# Exploring a minibinder against an ester cyclase

The target is an ester cyclase from Chloroflexota.

Target sequence: MAPGRGRKMSKENKDIVRRFLTELQNNKNLEIINELVSDDFVGHTAEIRGTAELKKVVGDNLSAFPVATITIEAQASEDDLVFTRYTTEGVHEGVYRGVAPTMEPVSYTVDTIHHLAGGKITEGWRIVDRLDIVHQIGAVT

Starting binder sequence: MTEEERLELLQMLKRDRPIMKAIRSKLRRMGLKDDADEVSAYLKDVEDFMEENKDVKGFNPYDF

Folding the sequences together gives this model.
């Protein structure tokens, strides 16, 4: 990473992703997608194309965990990529992937990578430790 | 966990595998070797779980 340029762009890109995640997840602000995400967006985890589809997917997820909040634990950037690790804390209050609500508290880590261009998020990758979640809600022992 | 819920979990884990590999590759490119190794460890846990459940009706770990 070139000194001057890389340092400035990496701080800006990390800030954009941090604002995207916290507005979306903590403030339930779906409209942040219009501001920070490219119309050409590709989300690889759910094969999302474009901002309208992203809003639908996120809206569905928020319905399953309406009171969940995230805390960003770490961020790193290189070139146009931002890695973010965050913890989600919430209660399993809605149907999650066919599993009826258990009302169990959950706390789990999410790893994301976002690609940015021109100050906007253009691609996303996301993994969740799903085995940890199902152990916490008592679905697998 | 119901049989249907277990199958859905298995299908989600199967779809996660290529995403985990992509994230690991990008973390390595970013010089974040320790974080990439953590993804490798989780990937192994997922693969072990899928192998343990390879005979679940409707599940094919090798069919995409």
């Amino acid at each position: 990473m070139a000194p001057g340029r890389g340092r400035k762009m990496s701080k800006e890109n990390k800030d954009i992703v941090r604002r995207f995640l916290t507005e979306l997840q903590n403030n339930k602000n779906l409209e942040i997608i219009n501001e920070l995400v490219s119309d050409d967006f590709v989300g690889h985890t759910a094969e999302i194309r474009g901002t309208a589809e992203l809003k639908k997917v996120v809206g569905d997820n928020l319905s399953a965990f309406p009171v969940a909040t995230i805390t960003i634990e770490a961020q790193a950037s290189e070139d146009d990529l931002v890695f973010t690790r965050y913890t989600t804390e919430g209660v399993h209050e809605g149907v999650y992937r066919g599993v009826a609500p258990t009302m169990e508290p959950v706390s789990y880590t999410v790893d994301t990578i976002h690609h940015l261009a021109g100050g906007k998020i253009t691609e996303g990758w996301r993994i969740v430790d799903r085995l940890d979640i199902v152990h916490q809600i008592g679905a697998v022992t | 966990m119901t049989e249907e819920e277990r199958l859905e979990l298995l299908q989600m884990l199967k779809r996660d595998r290529p995403i985990m590999k992509a994230i690991r590759s990008k973390l390595r490119r970013m010089g974040l070797k320790d974080d990439a190794d953590e993804v490798s460890a989780y990937l192994k846990d997922v693969e072990d779980f899928m192998e343990e459940n390879k005979d679940v009706k409707g599940f094919n770990p090798y069919d995409f």

All structures and outcomes here come from computed predictions of the interface, not from measured affinities.

## p.Leu27Glu

Problem: How does p.Leu27Glu, in the binder's first helix, compare with the starting design?

Solution: Computed binding goes down. Leu27 rests against the target's Phe83 and Ile113, whereas the glutamate design cannot be placed reliably. A charged group is probably ill suited to this hydrophobic patch. The starting design remains the incumbent, the best so far and the basis for the next design.

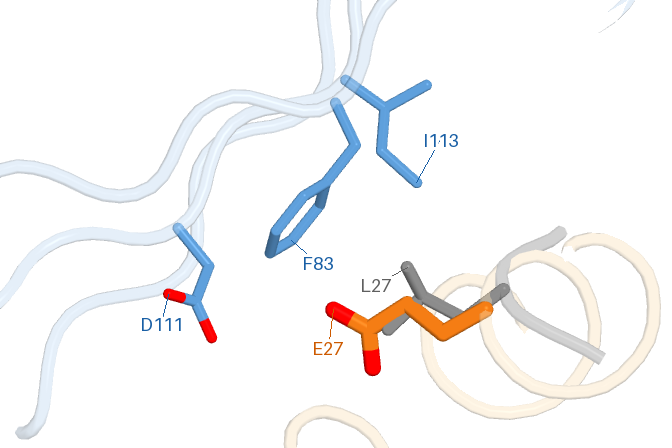
Binder replacement p.Leu27Glu, with the old side chain gray, the new one orange, and target Phe83, Asp111 and Ile113 blue. Here and below, any dashes link polar atoms that lie close in one sampled model; the description keeps to bonds found in a majority of the models.

## p.Arg29Pro and p.Val46Arg

Problem: What follows from p.Arg29Pro in the first helix and p.Val46Arg in the second?

Solution: The pair is predicted to be deleterious and is dropped. Arg29 and Val46 only graze the target's Leu81 and Leu131, respectively, yet the new design has no dependable pose. Proline may disrupt the helix, or arginine may sit poorly beside leucine; their effects cannot be separated.

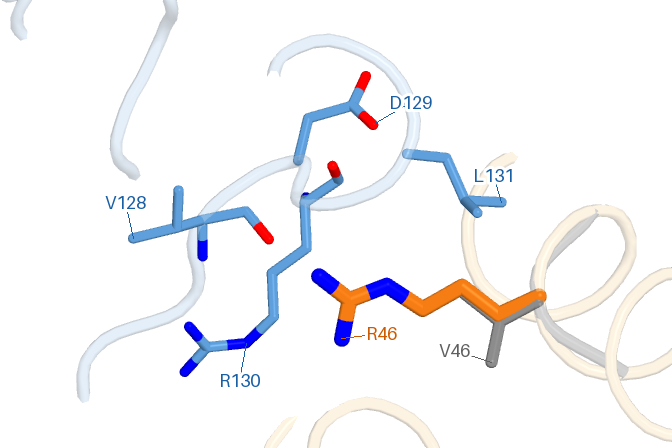
Replacement p.Val46Arg, overlaid on the earlier design's pose, with target Asp129, Arg130 and Leu131.

## p.Met30Thr

Problem: What does p.Met30Thr do near the end of the first helix?

Solution: This design is predicted to bind worse, so Met30 stays. Methionine lies against target Ser77, Glu78 and Leu81; with threonine, the binder's placement is uncertain. The shorter, branched side chain may lack the reach to cover this surface.

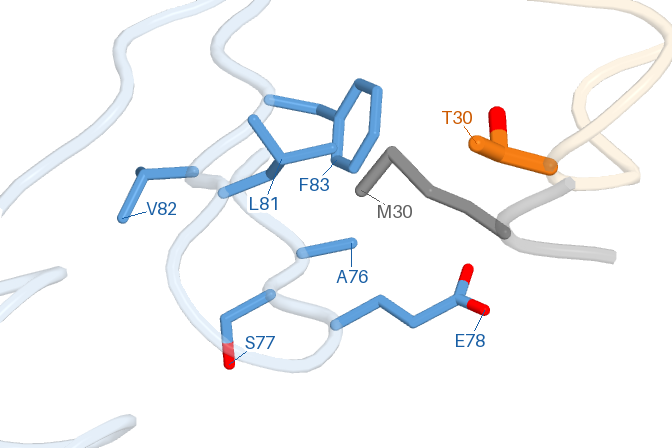
Replacement p.Met30Thr beside target Ser77, Glu78 and Leu81.

## p.Leu13Met and p.Met30Tyr

Problem: How does the first helix take p.Leu13Met together with p.Met30Tyr?

Solution: Computed binding falls, and the incumbent stands. Leu13 contacts target Arg130 and Leu131, while Met30 meets the surface around target Leu81. No trustworthy pose emerges for the new pair. A rigid ring may fit poorly at position 30, but either replacement could be responsible.

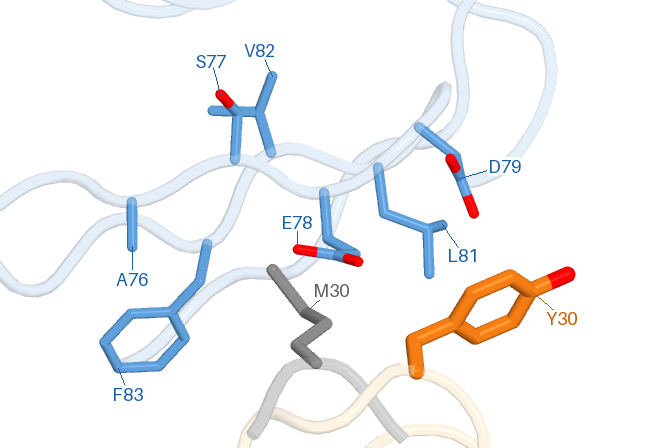
Replacement p.Met30Tyr with target Ser77, Glu78, Leu81 and Phe83.

## p.Arg29Ala

Problem: What happens when p.Arg29Ala trims a charged side chain from the first helix?

Solution: The replacement is predicted to be neutral and is not adopted. Arginine only brushes target Leu81, and alanine makes no consistent contact, suggesting that this side chain contributes little to the interface.

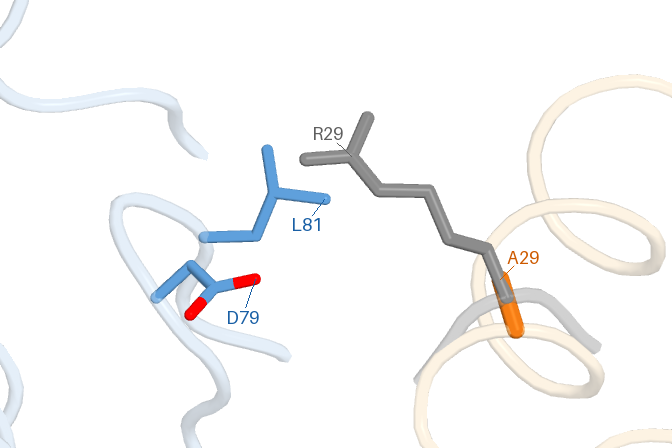
Replacement p.Arg29Ala near target Asp79 and Leu81.

## p.Met12Ala and p.Leu27Val

Problem: What comes of shrinking two first-helix residues with p.Met12Ala and p.Leu27Val?

Solution: Computed binding goes up, and this design becomes the incumbent. Ala12 keeps methionine's contact with target Arg130 but loses Arg97; Val27 keeps target Phe83 but loses Ile113. Binder Met30 shifts its packing from target Ser77 and Glu78 to Phe83, while its backbone hydrogen-bonds to Glu78. Binder Arg15 also approaches the like-charged target Arg97. Repacking may explain the gain, but neither replacement can be credited alone.

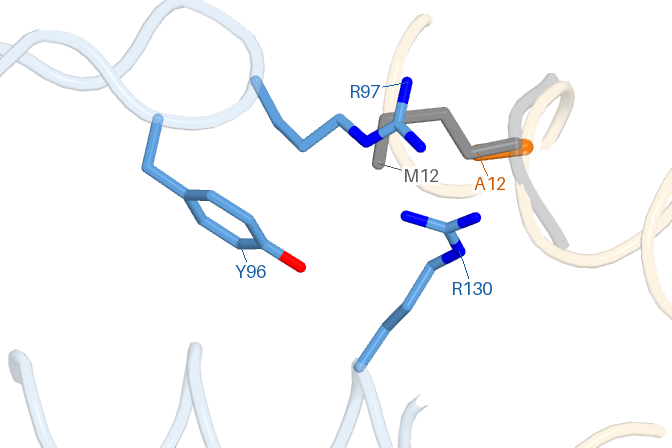
Replacement p.Met12Ala with target Tyr96, Arg97 and Arg130.

## p.Ile19Phe and p.Phe49Tyr

Problem: How do p.Ile19Phe in the first helix and p.Phe49Tyr in the second fare together?

Solution: The design is predicted to bind far worse and is discarded. Ile19 nestles among target His44, Thr45, Trp125 and Ile127, and Phe49 meets target Leu131. After the replacements, no reliable pose is found. Phenylalanine may crowd the site around position 19, though tyrosine's hydroxyl could also contribute.

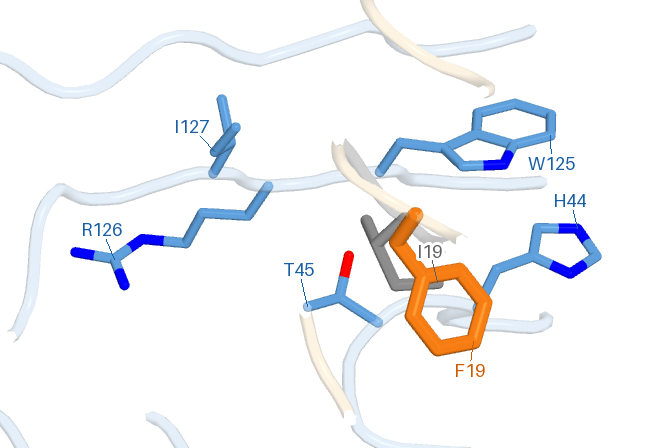
Replacement p.Ile19Phe among target His44, Thr45, Trp125 and Ile127.

## p.Tyr42Val and p.Val46Asp

Problem: What is the effect of p.Tyr42Val and p.Val46Asp, a turn apart on the second helix?

Solution: Together they lower computed binding, so neither is kept. Tyr42 contacts target Ile127 and Asp129 and hydrogen-bonds to the backbone of Val128 and Arg130; valine retains only Asp129. Position 46 trades a glancing contact with target Leu131 for a negative charge near Asp129, which binder Asp45 also approaches. Lost hydrogen bonds and charge repulsion are both plausible causes.

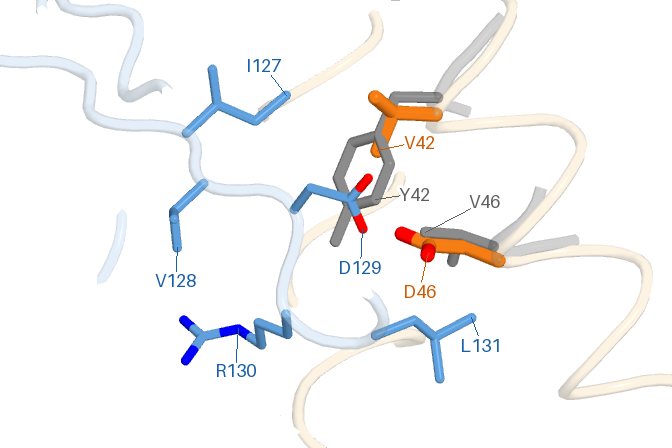
Replacements p.Tyr42Val and p.Val46Asp along target Ile127 through Leu131.

## p.Glu8Gln

Problem: Does removing a first-helix charge with p.Glu8Gln change anything?

Solution: It is predicted to be deleterious, and Glu8 stays. Both side chains only skim target Arg97 and Gly98, so the contacts do not explain the result. Glutamate may offer a longer-range attraction to Arg97 that a neutral amide lacks.

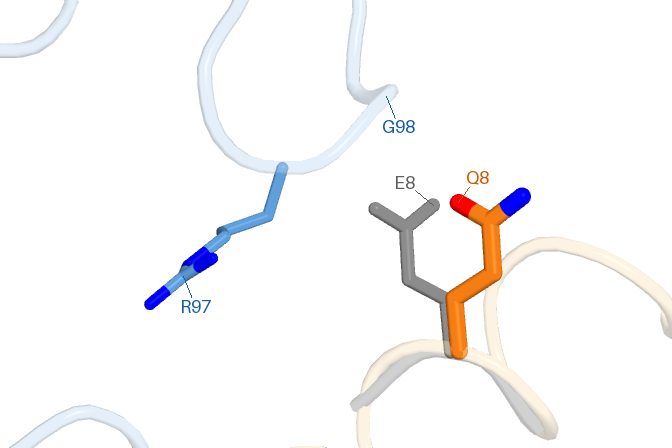
Replacement p.Glu8Gln near target Arg97 and Gly98.

## p.Glu8Leu

Problem: What about a hydrophobic residue at the same position, p.Glu8Leu?

Solution: Computed binding drops sharply, leaving the incumbent in place. Glutamate's contact with target Arg97 and Gly98 is light, yet the leucine design has no well-defined placement. Leucine offers neither charge nor side-chain hydrogen bonding, which may make it a poor neighbour for arginine.

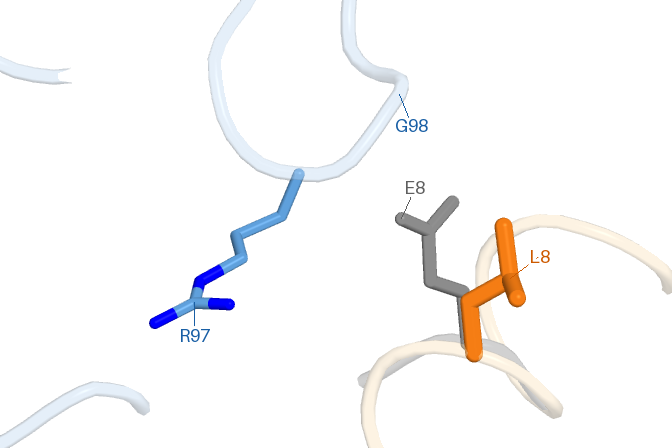
Replacement p.Glu8Leu beside target Arg97 and Gly98.

## p.Glu38Met

Problem: How does p.Glu38Met in the second helix affect the design?

Solution: It is predicted to bind worse, so Glu38 is retained. Methionine still lies against target Arg85 but cannot form glutamate's salt bridge with it, the likely reason for the decline. The backbone hydrogen bond from binder Met30 to target Glu78 also disappears.

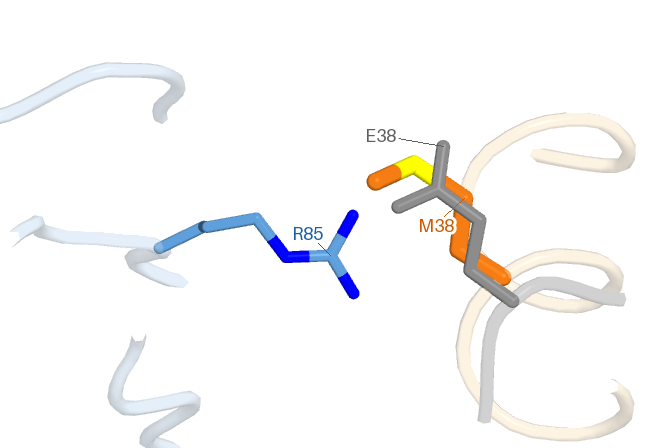
Replacement p.Glu38Met with target Arg85.

## p.Glu8Thr, p.Met20Leu and p.Arg29Met

Problem: What results from combining p.Glu8Thr, p.Met20Leu and p.Arg29Met along the first helix?

Solution: The combination is predicted to be strongly deleterious and is set aside. In the incumbent, Met20 rests on target Ile127, while Glu8 and Arg29 make only marginal contacts. The new design cannot be positioned with confidence. Losing Glu8 fits the earlier declines, but the other replacements may share responsibility.

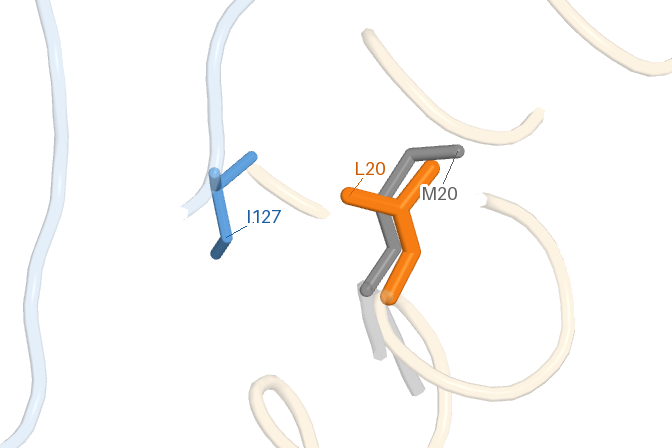
Replacement p.Met20Leu beside target Ile127.

## p.Phe49Tyr

Problem: What does the second-helix replacement p.Phe49Tyr do on its own?

Solution: Computed binding decreases, and Phe49 stays. Either ring contacts target Leu131, but with tyrosine, binder Ile19 loses target Ile127, binder Met30 loses its hydrogen bond to target Glu78, and binder Asp45 nears the like-charged target Asp129. The added hydroxyl may subtly shift how the binder sits.

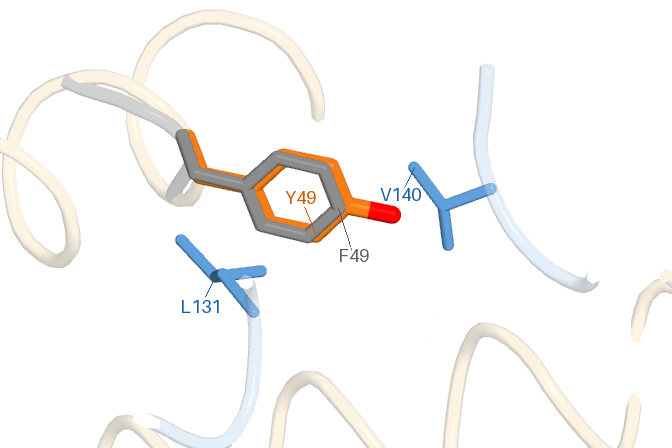
Replacement p.Phe49Tyr with target Leu131 and Val140.

## p.Tyr42Arg

Problem: What happens when p.Tyr42Arg exchanges a second-helix ring for a positive charge?

Solution: The replacement is predicted to be beneficial and joins the incumbent. Tyrosine's hydrogen bonds to the target backbone at Val128 and Arg130 are lost, but arginine keeps the contact with Asp129 and forms a salt bridge with target Asp111. That pairing apparently outweighs both the losses and the nearby positive charge of target Arg85.

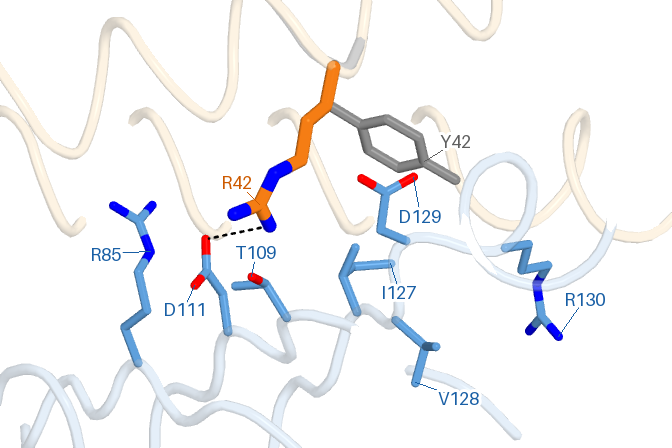
Replacement p.Tyr42Arg among target Arg85, Asp111, Ile127 and Asp129.

## p.Glu5Gln, p.Met20Gly and p.Val46Ile

Problem: How do p.Glu5Gln and p.Met20Gly in the first helix combine with p.Val46Ile in the second?

Solution: This design is predicted to bind better, and all three replacements carry forward. Glu5 lies against target Gly98 and Val99; Gln5 gives up Val99 but hydrogen-bonds to the Gly98 backbone. Gly20 loses most of methionine's contact with target Ile127, and Ile46, like valine, scarcely reaches target Leu131. The new hydrogen bond may help, although no design isolates it.

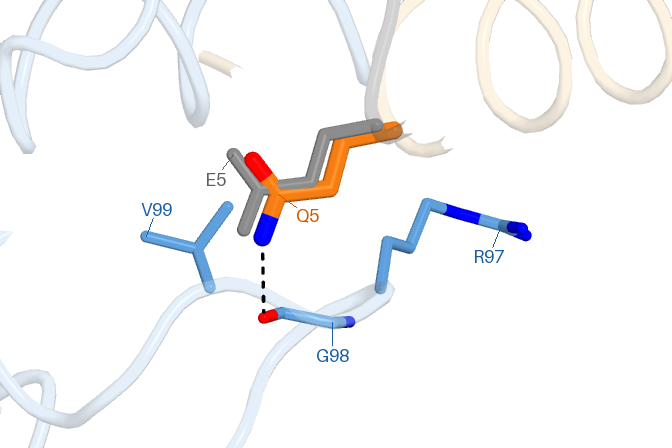
Replacement p.Glu5Gln beside target Arg97, Gly98 and Val99.

## p.Glu8Lys, p.Lys26Ala and p.Val27Met

Problem: Where do the first-helix replacements p.Glu8Lys, p.Lys26Ala and p.Val27Met lead?

Solution: Computed binding falls steeply, and none is kept. In this incumbent, Glu8 forms a salt bridge with target Arg97, whereas Lys8 finds no lasting partner. Lys26 lies across target Leu81, Ile113 and Trp125, of which alanine retains only Ile113. Met27, like valine, contacts target Phe83. Charge reversal and lost packing may both contribute.

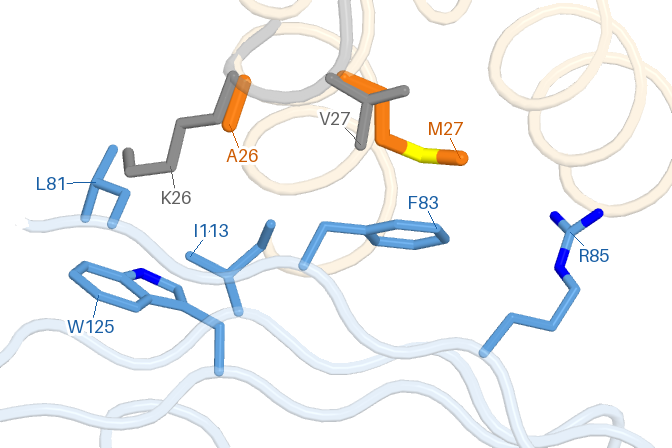
Replacements p.Lys26Ala and p.Val27Met with target Leu81, Phe83, Ile113 and Trp125.

## p.Leu9Trp and p.Val27Ile

Problem: What comes of enlarging two first-helix residues with p.Leu9Trp and p.Val27Ile?

Solution: The design is predicted to bind worse, so the incumbent holds. Trp9 keeps leucine's contact with target Val134 and adds Tyr96, Arg97, Val99 and Arg130, plus a hydrogen bond to the Arg97 backbone. Position 27 stays against target Phe83. These contacts do not explain the decline, a reminder that touching more of the target need not raise computed binding.

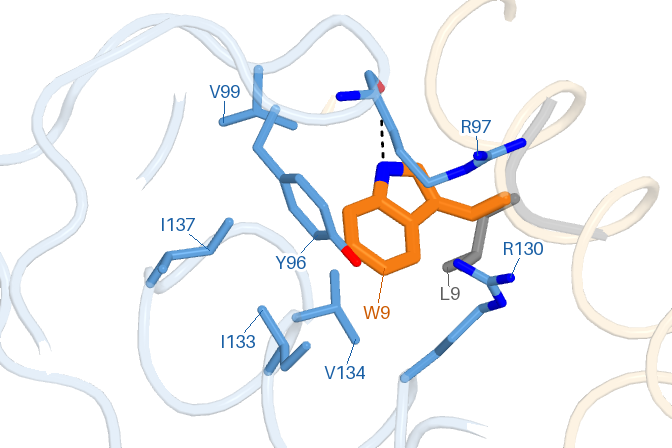
Replacement p.Leu9Trp among target Tyr96, Arg97, Val99, Arg130 and Val134.

## p.Asp35Glu and p.Glu38Tyr

Problem: How does the second helix take p.Asp35Glu with p.Glu38Tyr?

Solution: Computed binding is essentially unchanged, and the incumbent remains. Both positions lose their salt bridges with target Arg85 but still lie against it. Glu35 preserves the backbone hydrogen bond to Arg85 and the contact with target Phe83. Tyr38 adds target Thr109, and binder Leu32 reaches target Ala76, so extra packing may offset the lost charge pairs.

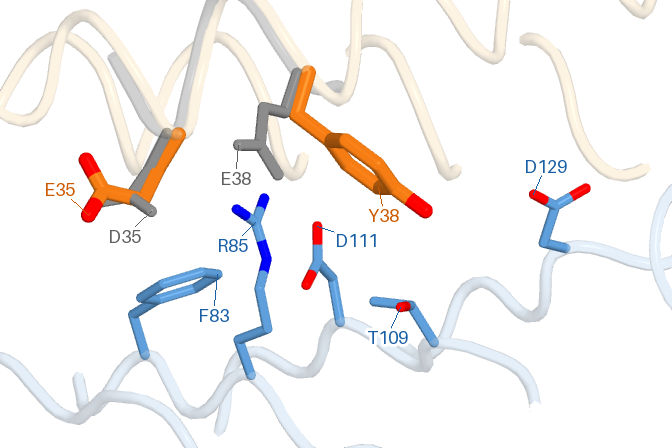
Replacements p.Asp35Glu and p.Glu38Tyr with target Phe83, Arg85 and Thr109.

## p.Asp16Asn

Problem: What does p.Asp16Asn, an exchange of acid for amide, do in the first helix?

Solution: It is predicted to be highly deleterious, and Asp16 stays. Aspartate forms a salt bridge with target Arg130, while asparagine merely brushes Thr45, Ile127, Val128 and Arg130. Binder Leu13 also loses its contact with Arg130. Because aspartate and asparagine are similar in size, the charge is probably what matters.

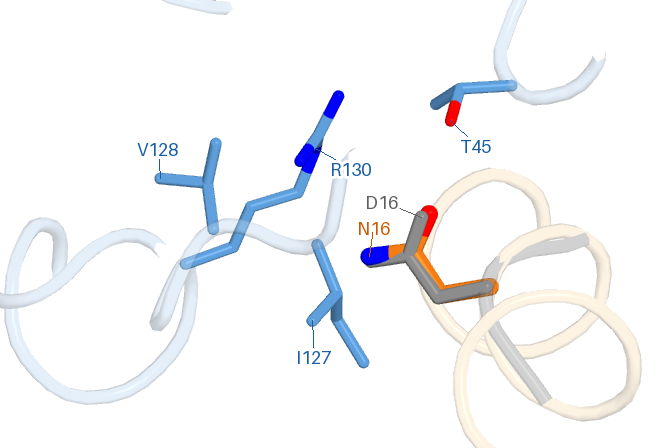
Replacement p.Asp16Asn near target Thr45, Ile127, Val128 and Arg130.

## What this target wants from a binder

The best design carries p.Glu5Gln, p.Met12Ala, p.Met20Gly, p.Leu27Val, p.Tyr42Arg and p.Val46Ile. It is predicted to bind far better than the start, with a confidently modelled interface.

Final binder sequence: MTEEQRLELLQALKRDRPIGKAIRSKVRRMGLKDDADEVSARLKDIEDFMEENKDVKGFNPYDF

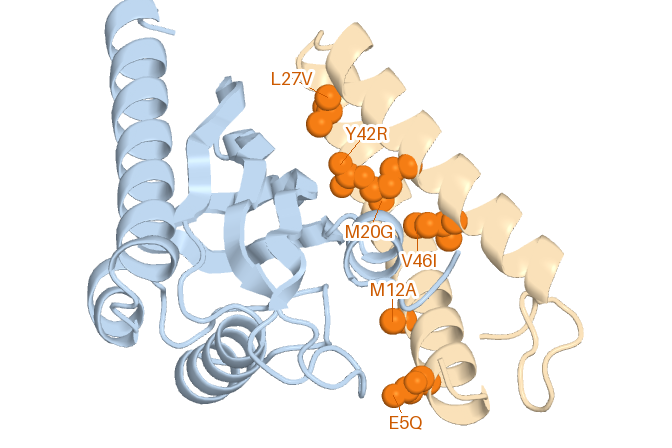
The final complex, with the target pale blue, the binder pale orange, and side chains that differ from the start as orange spheres.

The predictions favor complementary charges: binder Asp16 facing target Arg130, Glu8 facing target Arg97, and Arg42 reaching target Asp111. Binder Asp35 and Glu38 pair with target Arg85, although glutamate and tyrosine together serve about equally well.

They also favor moderately sized hydrophobic side chains. Binder Ile19 and Ile23 cover target Trp125 and Ile127, with Lys26 lying across target Leu81, Ile113 and Trp125. Binder Val27, Met30 and Leu32 gather around target Phe83, Leu13 and Phe49 meet target Leu131, and Leu9 meets target Val134. Small residues at binder positions 12 and 20, valine at 27, glutamine at 5 and isoleucine at 46 are supported only in combination.

The predictions argue against neutralizing binder positions 8 or 16, or placing glutamate at 27, threonine at 30, methionine at 38 or tyrosine at 49. More tentatively, since these came with other replacements, they discourage aromatic rings at 9, 19 or 30, alanine at 26, proline at 29 and a charge at 46.